The target is a thioesterase from Euryarchaeota, possibly a single domain of it: MRFRVFATLSMPAAAFVGLRIDRIDRNTCVTALPGGWRTQNPFRTMYWAVQGMGAELATGAVPFAISRSMPEKLRMFVVGVESTFTKRAKGKVTFTCENVGSARKAIERSMDTGESVDCDLKSVGRDASGDTVSAWIFKWNFRVLQDR

The starting design is a 73-residue minibinder: MKSKLDEMFDMLEEHGLGDNPAPVDKNKNVEERSAEEEKEYRKRVRELAKKAKELGNEGALFIAKFALPADDD

Predicted structure:
């Protein structure tokens, strides 16, 4: 089965707008949205909510991948979002989270205690000009479930 | 969590998914791969996906799914 078919069936909005991961390691995740008519508002710039999809994935890809790589079940969800928009986003927009390593630490703390752990992950959006277009804080809640 | 999670991150590093693109335009201050770098990146991601599938590493497979562009063959 091609990866594109699987992504479309499970995450159709992300597949439709062309959301991708451009770079990822233990501490950093960069996502990208190519822009274009699928993402544009009436002014032909990127909808703020579409930016949110890229910004969120930059913070959530690592913890989600961790959840797929661990035997315990992980409950994870965003409980709060703060955002600031500084420039209209045109063309390709990248979103960078440089503190994603904090998610692993939060998950490990939840594993050790059995309790929920909040974790703030920051994401910065930049368009093709290299200018910051948006800044984001995603408040994630993680809880490792030890039993059913 | 330790062995599969460490395996995932090791595979990401081994396939260069954490590497910064080389600058192709001195006036740009945003991450951007050249056409040749993009071709090499896609090759590395396909290799990552193959290895993740061989090892049953679902986290690495999820990442490979989103590292390829929508129109990749």
């Amino acid at each position: 089965m091609r990866f594109r078919v699987f992504a479309t069936l499970s995450m159709p909005a992300a597949a439709f707008v062309g959301l991708r991961i451009d770079r990822i390691d233990r501490n950093t995740c960069v996502t990208a949205l190519p822009g274009g008519w699928r993402t544009q508002n009436p002014f032909r710039t990127m909808y703020w909510a579409v930016q949110g999809m890229g910004a969120e994935l930059a913070t959530g890809a690592v913890p989600f991948a961790i959840s797929r790589s661990m035997p315990e079940k992980l409950r994870m969800f965003v409980v709060g979002v703060e955002s600031t928009f500084t420039k209209r986003a045109k063309g390709k927009v990248t979103f960078t989270c440089e503190n994603v390593g904090s998610a692993r630490k939060a998950i490990e703390r939840s594993m050790d205690t059995g309790e929920s752990v909040d974790c703030d992950l920051k994401s910065v959006g930049r368009d093709a000009s290299g200018d910051t277009v948006s800044a984001w804080i995603f408040k994630w809640n993680f809880r490792v479930l030890q039993d059913r | 969590m330790k062995s599969k999670l460490d395996e995932m991150f090791d595979m990401l590093e081994e396939h260069g998914l954490g590497d910064n693109p080389a600058p192709v335009d001195k006036n740009k201050n945003v991450e951007e791969r050249s056409a040749e770098e993009e071709k090499e990146y896609r090759k590395r991601v396909r290799e990552l996906a193959k290895k993740a599938k061989e090892l049953g590493n679902e986290g690495a497979l999820f990442i490979a799914k989103f590292a390829l562009p929508a129109d990749d063959d």

The site on the target combines nonpolar residues, including Ile21, Ile24, Leu57 and Ala65, with many arginines, including Arg20, Arg23, Arg26, Arg68 and Arg104. The binder meets it with three helices and their adjoining loops. Every structure and outcome here is computed, not measured.

## Candidate 1: L68Y

Problem: What would you expect L68Y to do to binding strength?

Solution: Weaken it, by prediction. In the binder's tail, Leu68 only grazes target Phe3, and Tyr68 grazes target Arg20 instead. Such marginal contacts do not explain the loss. The starting design stays.

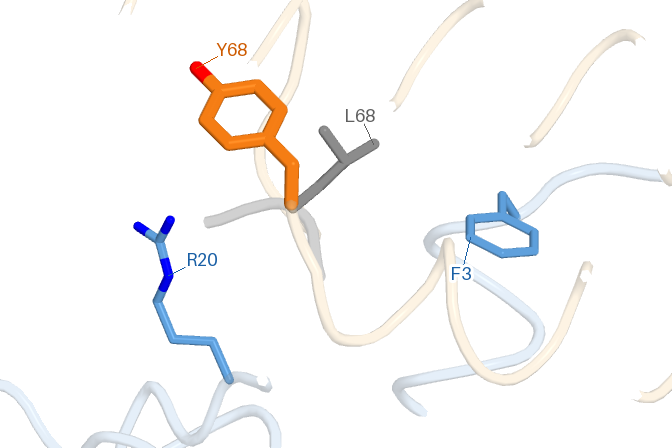
L68Y near target Phe3 and Arg20, with the old side chain gray, the new one orange and target residues blue. These views use one predicted model apiece and draw its polar contacts as dashes; the text follows the consensus of the predictions, so the two can differ.

## Candidate 2: K4I+R33P+E58P

Problem: How would you rate K4I+R33P+E58P as a change to binding?

Solution: Most likely very harmful, with no reliable pose predicted. Originally, binder Lys4 rests on target Ser69, while binder Arg33 and Glu58 form salt bridges with target Asp22 and Arg68, respectively. Proline can make neither bridge and may distort the backbone, though no single mutation can be blamed.

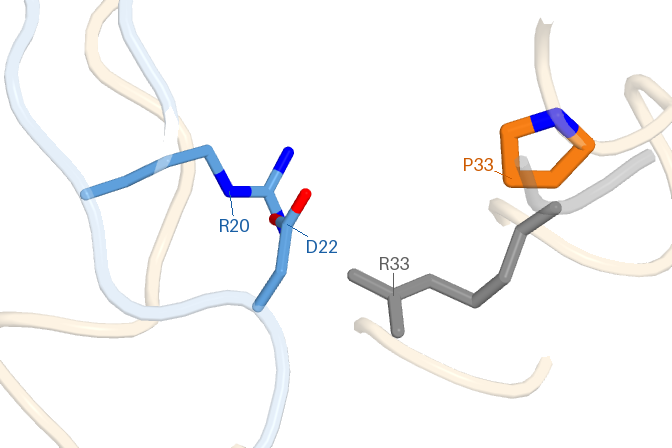
R33P, laid onto the earlier pose, beside target Arg20 and Asp22.

## Candidate 3: F9H+L17Y+N20Y

Problem: Does F9H+L17Y+N20Y compromise binding relative to the best design so far?

Solution: Yes, predicted binding falls sharply, and no convincing pose emerges. Binder Phe9 had lain against target Asp25, Arg26 and Val62. In the binder's long loop, Leu17 had gripped target Ile24, and Asn20 had hydrogen-bonded to target Arg23. Histidine is more polar than phenylalanine, and the tyrosines may crowd the loop.

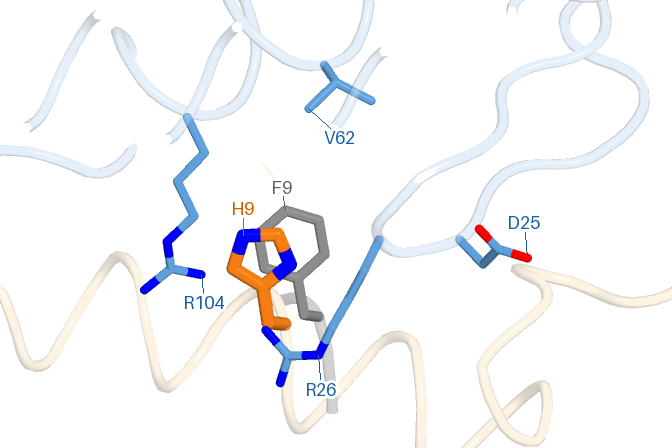
F9H among target Asp25, Arg26, Val62 and Arg104.

## Candidate 4: V30K+E38K

Problem: What should V30K+E38K do to binding, if anything?

Solution: Probably weaken it, and the modelled pose becomes uncertain. Binder Val30 had only brushed the target loop around Ala128, but Glu38, in helix 2, had paired with target Arg20. Reversing that charge plausibly turns attraction into repulsion, although V30K may contribute.

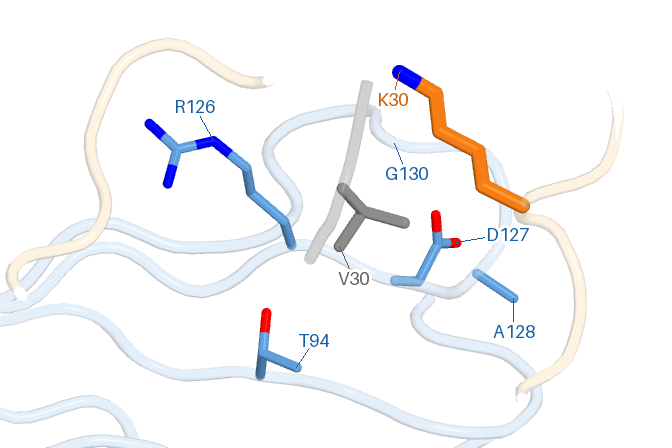
V30K, laid onto the earlier pose, near target Asp127, Ala128 and Gly130.

## Candidate 5: Y41D+L61Q

Problem: How does Y41D+L61Q rate as a modification?

Solution: Harmful, according to the prediction. Binder Tyr41 had hydrogen-bonded to the backbone of target Ile21, and binder Leu61 had skimmed target Phe3. Neither replacement keeps a lasting contact. The pose shifts, and binder Arg33 loses its hydrogen bond to the backbone of target Asp22, suggesting that one or both original residues help seat the binder.

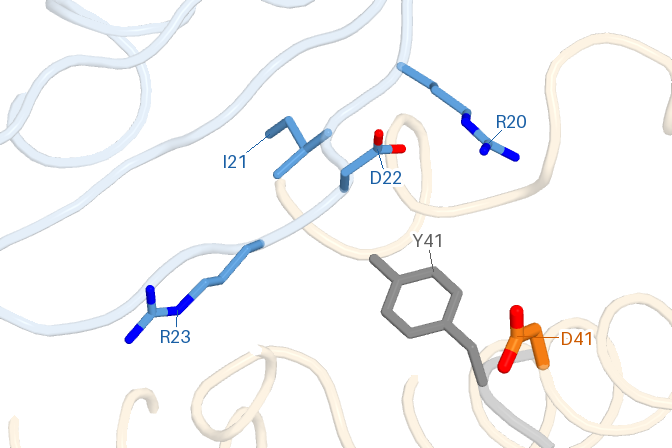
Y41D alongside target Arg20, Ile21, Asp22 and Arg23.

## Candidate 6: F66L

Problem: Does F66L compromise binding?

Solution: No, it is a predicted improvement, and it is carried forward. On binder helix 3, Leu66 keeps phenylalanine's packing against target Met11, Ile21 and Leu57, along with the backbone hydrogen bond to Ile21. Contact with target Ala14 goes, while binder Asp72 gains a backbone hydrogen bond to target Arg4. The smaller side chain may fit this nonpolar patch more comfortably.

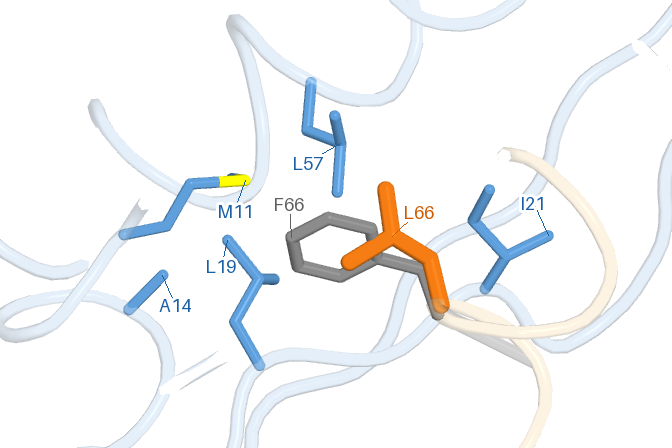
F66L among target Met11, Ala14, Ile21 and Leu57.

## Candidate 7: D10A+I63E

Problem: What effect would you expect from D10A+I63E?

Solution: Much weaker predicted binding, without a dependable pose. Alanine cannot keep binder Asp10's salt bridge to target Arg26. Glutamate puts a charge where binder Ile63 had nestled against target Ile24, Ala61 and Ala65, and burying an unpaired charge is usually costly. Either mutation could be responsible.

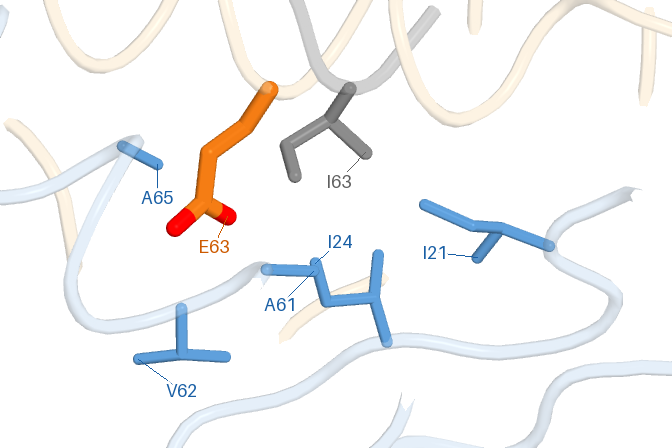
I63E facing target Ile24, Ala61 and Ala65.

## Candidate 8: D6E+K28R+Y41F

Problem: How would you rate D6E+K28R+Y41F?

Solution: Highly beneficial, by prediction, and all three mutations join the best design so far. In binder helix 1, Asp6 had bridged only to target Arg104, whereas the longer Glu6 also reaches target Arg26. Binder Lys28 had no steady partner, but Arg28 brushes target Ala128, Ser129 and Gly130. Its neighbor Asn29 gains hydrogen bonds to target Thr94 and the backbones of target Arg126 and Asp127.

Binder Phe41 gives up tyrosine's hydrogen bond and only skims the target, and binder Asp72 loses its bond to target Arg4. The new contacts appear to outweigh these losses, but the credit belongs to the set.

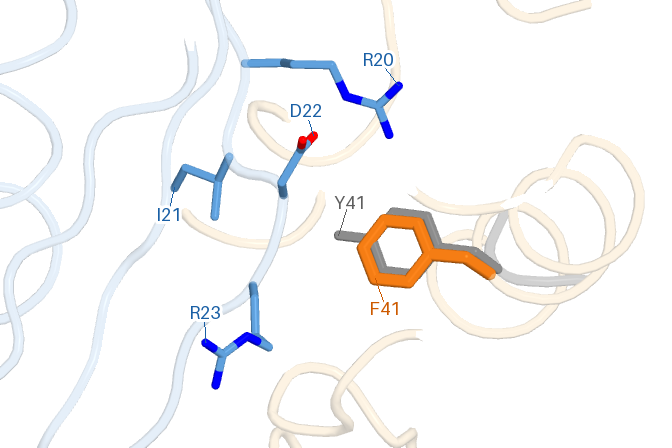
Y41F alongside target Arg20, Ile21, Asp22 and Arg23.

## Candidate 9: F9H+E58H+F62L

Problem: Does F9H+E58H+F62L compromise binding relative to the best design so far?

Solution: Yes, modelled binding is weaker. Binder Phe9 had touched target Arg26, Val62, Ile66 and Arg104, of which His9 keeps only Arg26. Binder His58 still leans on target Arg68 but lacks the salt bridge. Binder Leu62 retains target Phe64 and Ala65 and adds Phe6, so the other two mutations look more suspect, though neither is isolated.

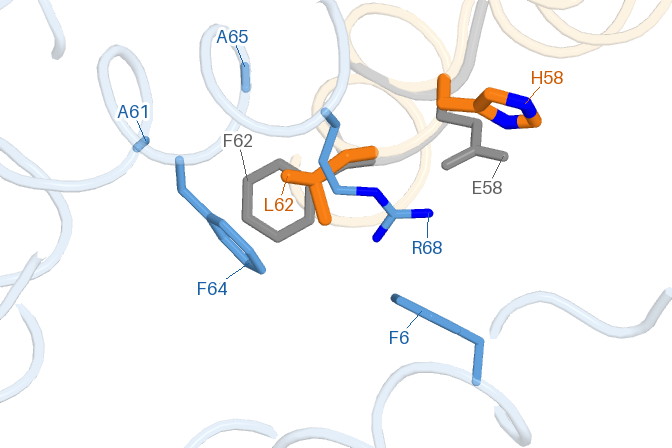
F62L and E58H near target Phe6, Phe64, Ala65 and Arg68.

## Candidate 10: E31K

Problem: What would E31K do to binding strength?

Solution: It is predicted to lower it. Binder Glu31 forms a salt bridge with target Arg23 and rests on target Val30, while Lys31 holds neither. The hydrogen bonds that binder Asn29 gained in candidate 8 also vanish, suggesting that the bridge positions this stretch of loop.

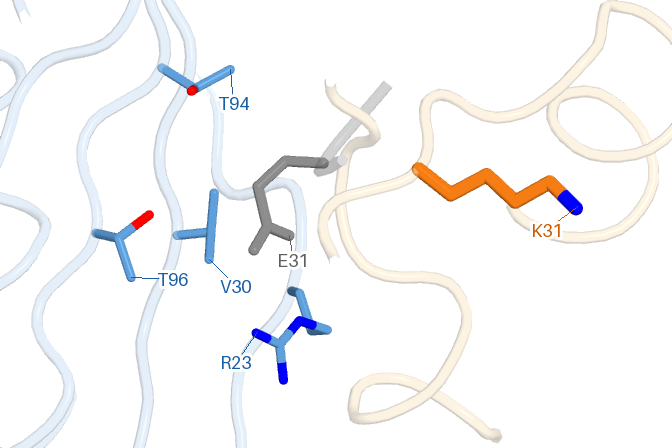
E31K near target Arg23, Val30, Thr94 and Thr96.

## Candidate 11: G59S

Problem: How does G59S rate as a modification?

Solution: Neutral in the prediction, so glycine stays. Binder Gly59 lightly touches target Ala65, Arg68 and Ser69, and serine settles against Ala65. Meanwhile, binder Phe9 loses packing with target Val62 and Ile66, as does binder Glu58 with target Arg68. Gain and losses may cancel.

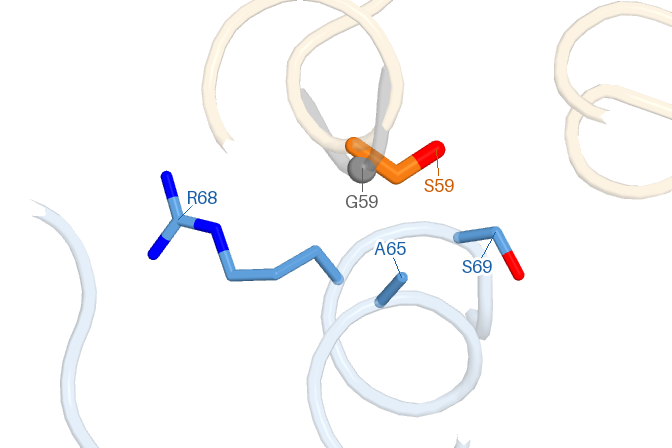
G59S beside target Ala65, Arg68 and Ser69.

## Candidate 12: L5Y+A67W

Problem: Does L5Y+A67W compromise binding?

Solution: Yes, the computed loss is large, and the binder has no clear placement. Binder Leu5 had fitted against target Ile66 and Arg104, while binder Ala67 had used its backbone to hydrogen-bond with target Arg20. One or both positions may lack room for an aromatic ring.

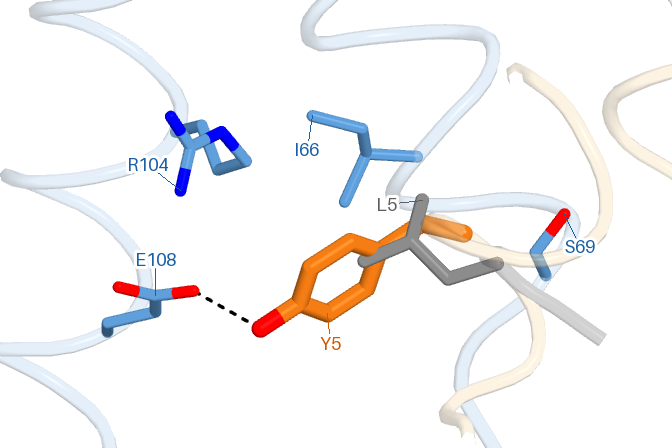
L5Y near target Ile66, Ser69, Arg104 and Glu108.

## Candidate 13: E6D+L66F

Problem: What would you expect E6D+L66F to do?

Solution: Weaken predicted binding. Both mutations restore starting residues. Binder Asp6 keeps the bridge to target Arg104 but loses target Arg26, while binder Phe66 has the same partners as leucine. The result agrees with candidate 6's preference for leucine and is consistent with a benefit from glutamate's reach, without isolating it.

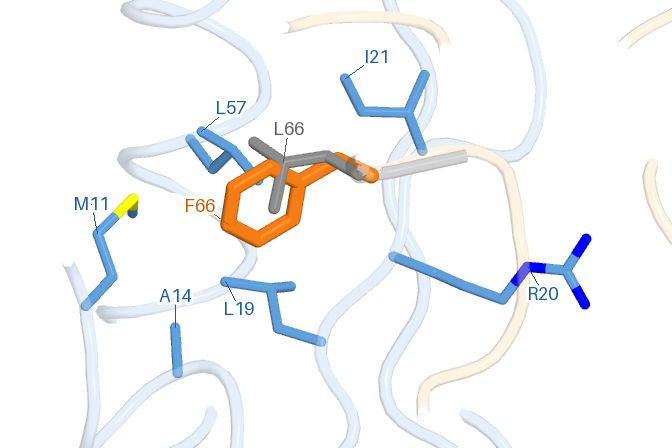
L66F among target Met11, Ala14, Ile21 and Leu57.

## Candidate 14: N20L

Problem: How would you rate N20L?

Solution: Very harmful, by prediction. Binder Asn20 hydrogen-bonds to target Arg23, which leucine merely grazes. Binder Glu31 also loses its bridge to that arginine, and binder Asn29 lets go of the backbones of target Arg126 and Asp127. A nonpolar residue here seems to unsettle the loop's wider polar network.

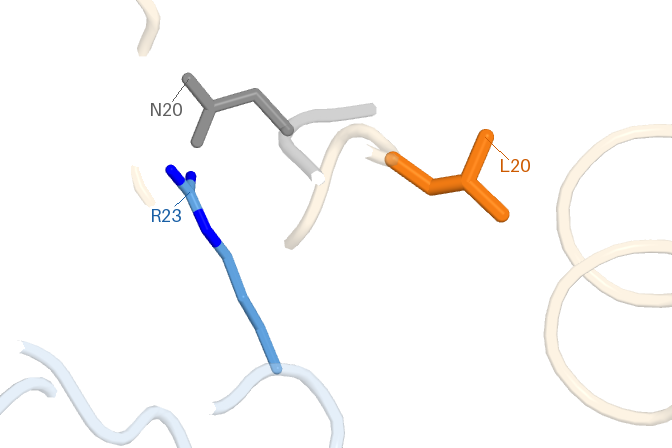
N20L beside target Arg23.

## Candidate 15: N20K+R42Q

Problem: Does N20K+R42Q compromise binding relative to the best design so far?

Solution: No, predicted binding improves, and both mutations are kept. Binder Lys20 lies against target Arg23 in place of asparagine's hydrogen bond, so that bond appears dispensable. Unlike leucine, lysine can pack with its chain while leaving a charged tip in water. In helix 2, binder Arg42 had sat near the like charge of target Arg20, whereas Gln42 has no steady contact. Relieving that repulsion may help, but the two effects cannot be separated.

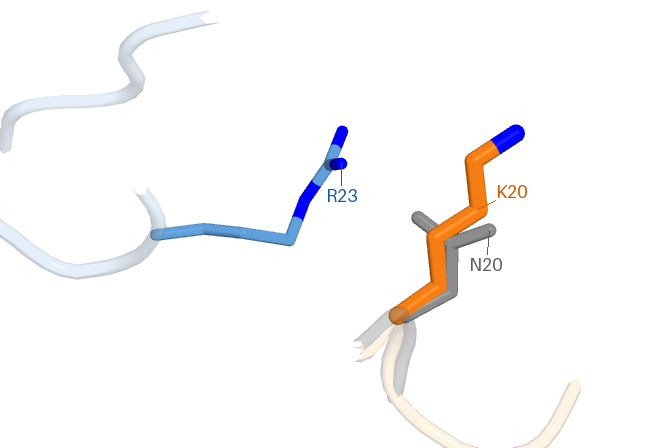
N20K beside target Arg23.

## Candidate 16: D71Q

Problem: What should D71Q do to binding, if anything?

Solution: Probably nothing, as the prediction is about the same, and aspartate stays. Binder Asp71 rests on target Arg2 and makes a backbone hydrogen bond to it, while Gln71 just brushes target Arg4. This tail contact seems to contribute little.

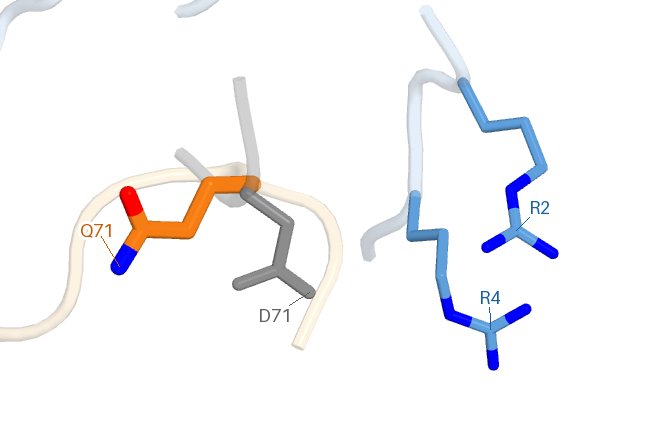
D71Q near target Arg2 and Arg4.

## Candidate 17: D19F+L66H+A67F

Problem: How does D19F+L66H+A67F rate?

Solution: It is expected to be very harmful. Binder position 19 only skims target Arg23 with either residue. Binder His66 keeps target Met11 but loses leucine's packing on target Ile21 and Leu57, plus the backbone bond to Ile21. Binder Phe67 takes over that packing but lacks alanine's backbone bond to target Arg20. Covering the patch may not compensate for the missing hydrogen bonds. Binder Lys53 also comes near the like charge of target Arg2.

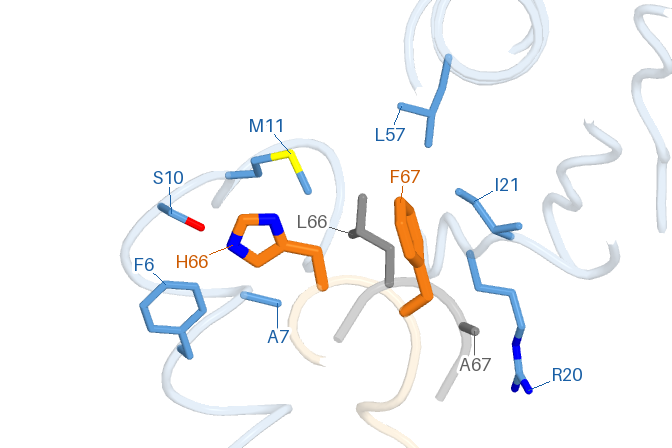
L66H and A67F among target Met11, Arg20, Ile21 and Leu57.

## Candidate 18: L17F+F41D+I63V

Problem: Does L17F+F41D+I63V compromise binding?

Solution: Yes, severely in the prediction. Binder Phe17 preserves leucine's packing and backbone bond with target Ile24. However, binder Asp41 loses phenylalanine's light contacts, and the shorter Val63 keeps target Ile24 but not Ala65. Binder Phe9 also slips off target Val62, Ile66 and Arg104 toward Asp25. Poorer packing is a plausible cause, with no one mutation singled out.

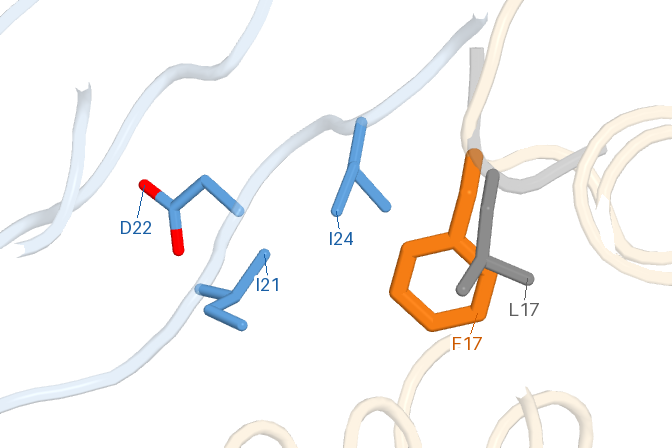
L17F beside target Ile21, Asp22 and Ile24.

## The best design

Candidate 15 is the best overall. It carries D6E+N20K+K28R+Y41F+R42Q+F66L and is predicted to bind far better than the starting design.

Its sequence is: MKSKLEEMFDMLEEHGLGDKPAPVDKNRNVEERSAEEEKEFQKRVRELAKKAKELGNEGALFIAKLALPADDD

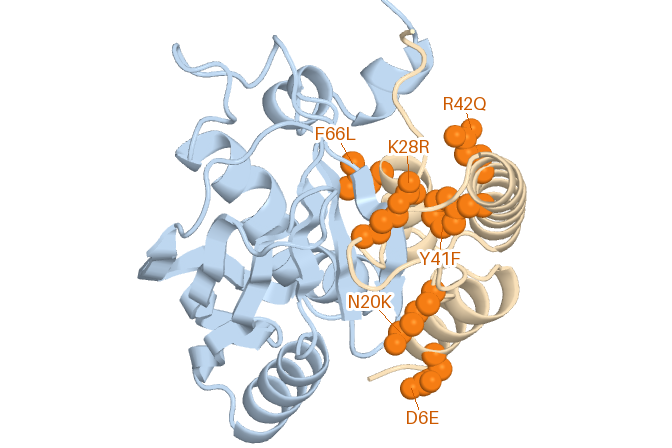
The whole final complex, with the target pale blue, the binder pale orange and side chains that differ from the start as orange spheres.

## What this target wants

The predictions favor closely fitted nonpolar side chains on binder helices 1 and 3. Binder Leu5 and Phe9 cover target Ile66, binder Phe62 and Ile63 meet target Ala65, and binder Leu66 sits on target Met11, Ile21 and Leu57. Leucine over phenylalanine at 66 is the only gain traced to a single mutation. Backbone hydrogen bonds tie binder Leu17, Leu66 and Ala67 to target Ile24, Ile21 and Arg20, respectively.

Around that core, the predictions favor acids facing the target's arginines: binder Glu6 for Arg26 and Arg104, Asp10 for Arg26, Glu31 for Arg23, Glu38 for Arg20 and Glu58 for Arg68. The better designs also keep binder Asn29's hydrogen bonds, an aromatic residue at 41, and either asparagine at 20 or lysine there together with a neutral Gln42.

In the binder, the predictions argue directly against leucine at 20, lysine at 31 and tyrosine at 68. With less certainty, because these mutations come in groups, they disfavor prolines at 33 and 58, lysine at 38, acids at 41 and 63, histidine at 9 and 66, and bulky rings at 5 and 67.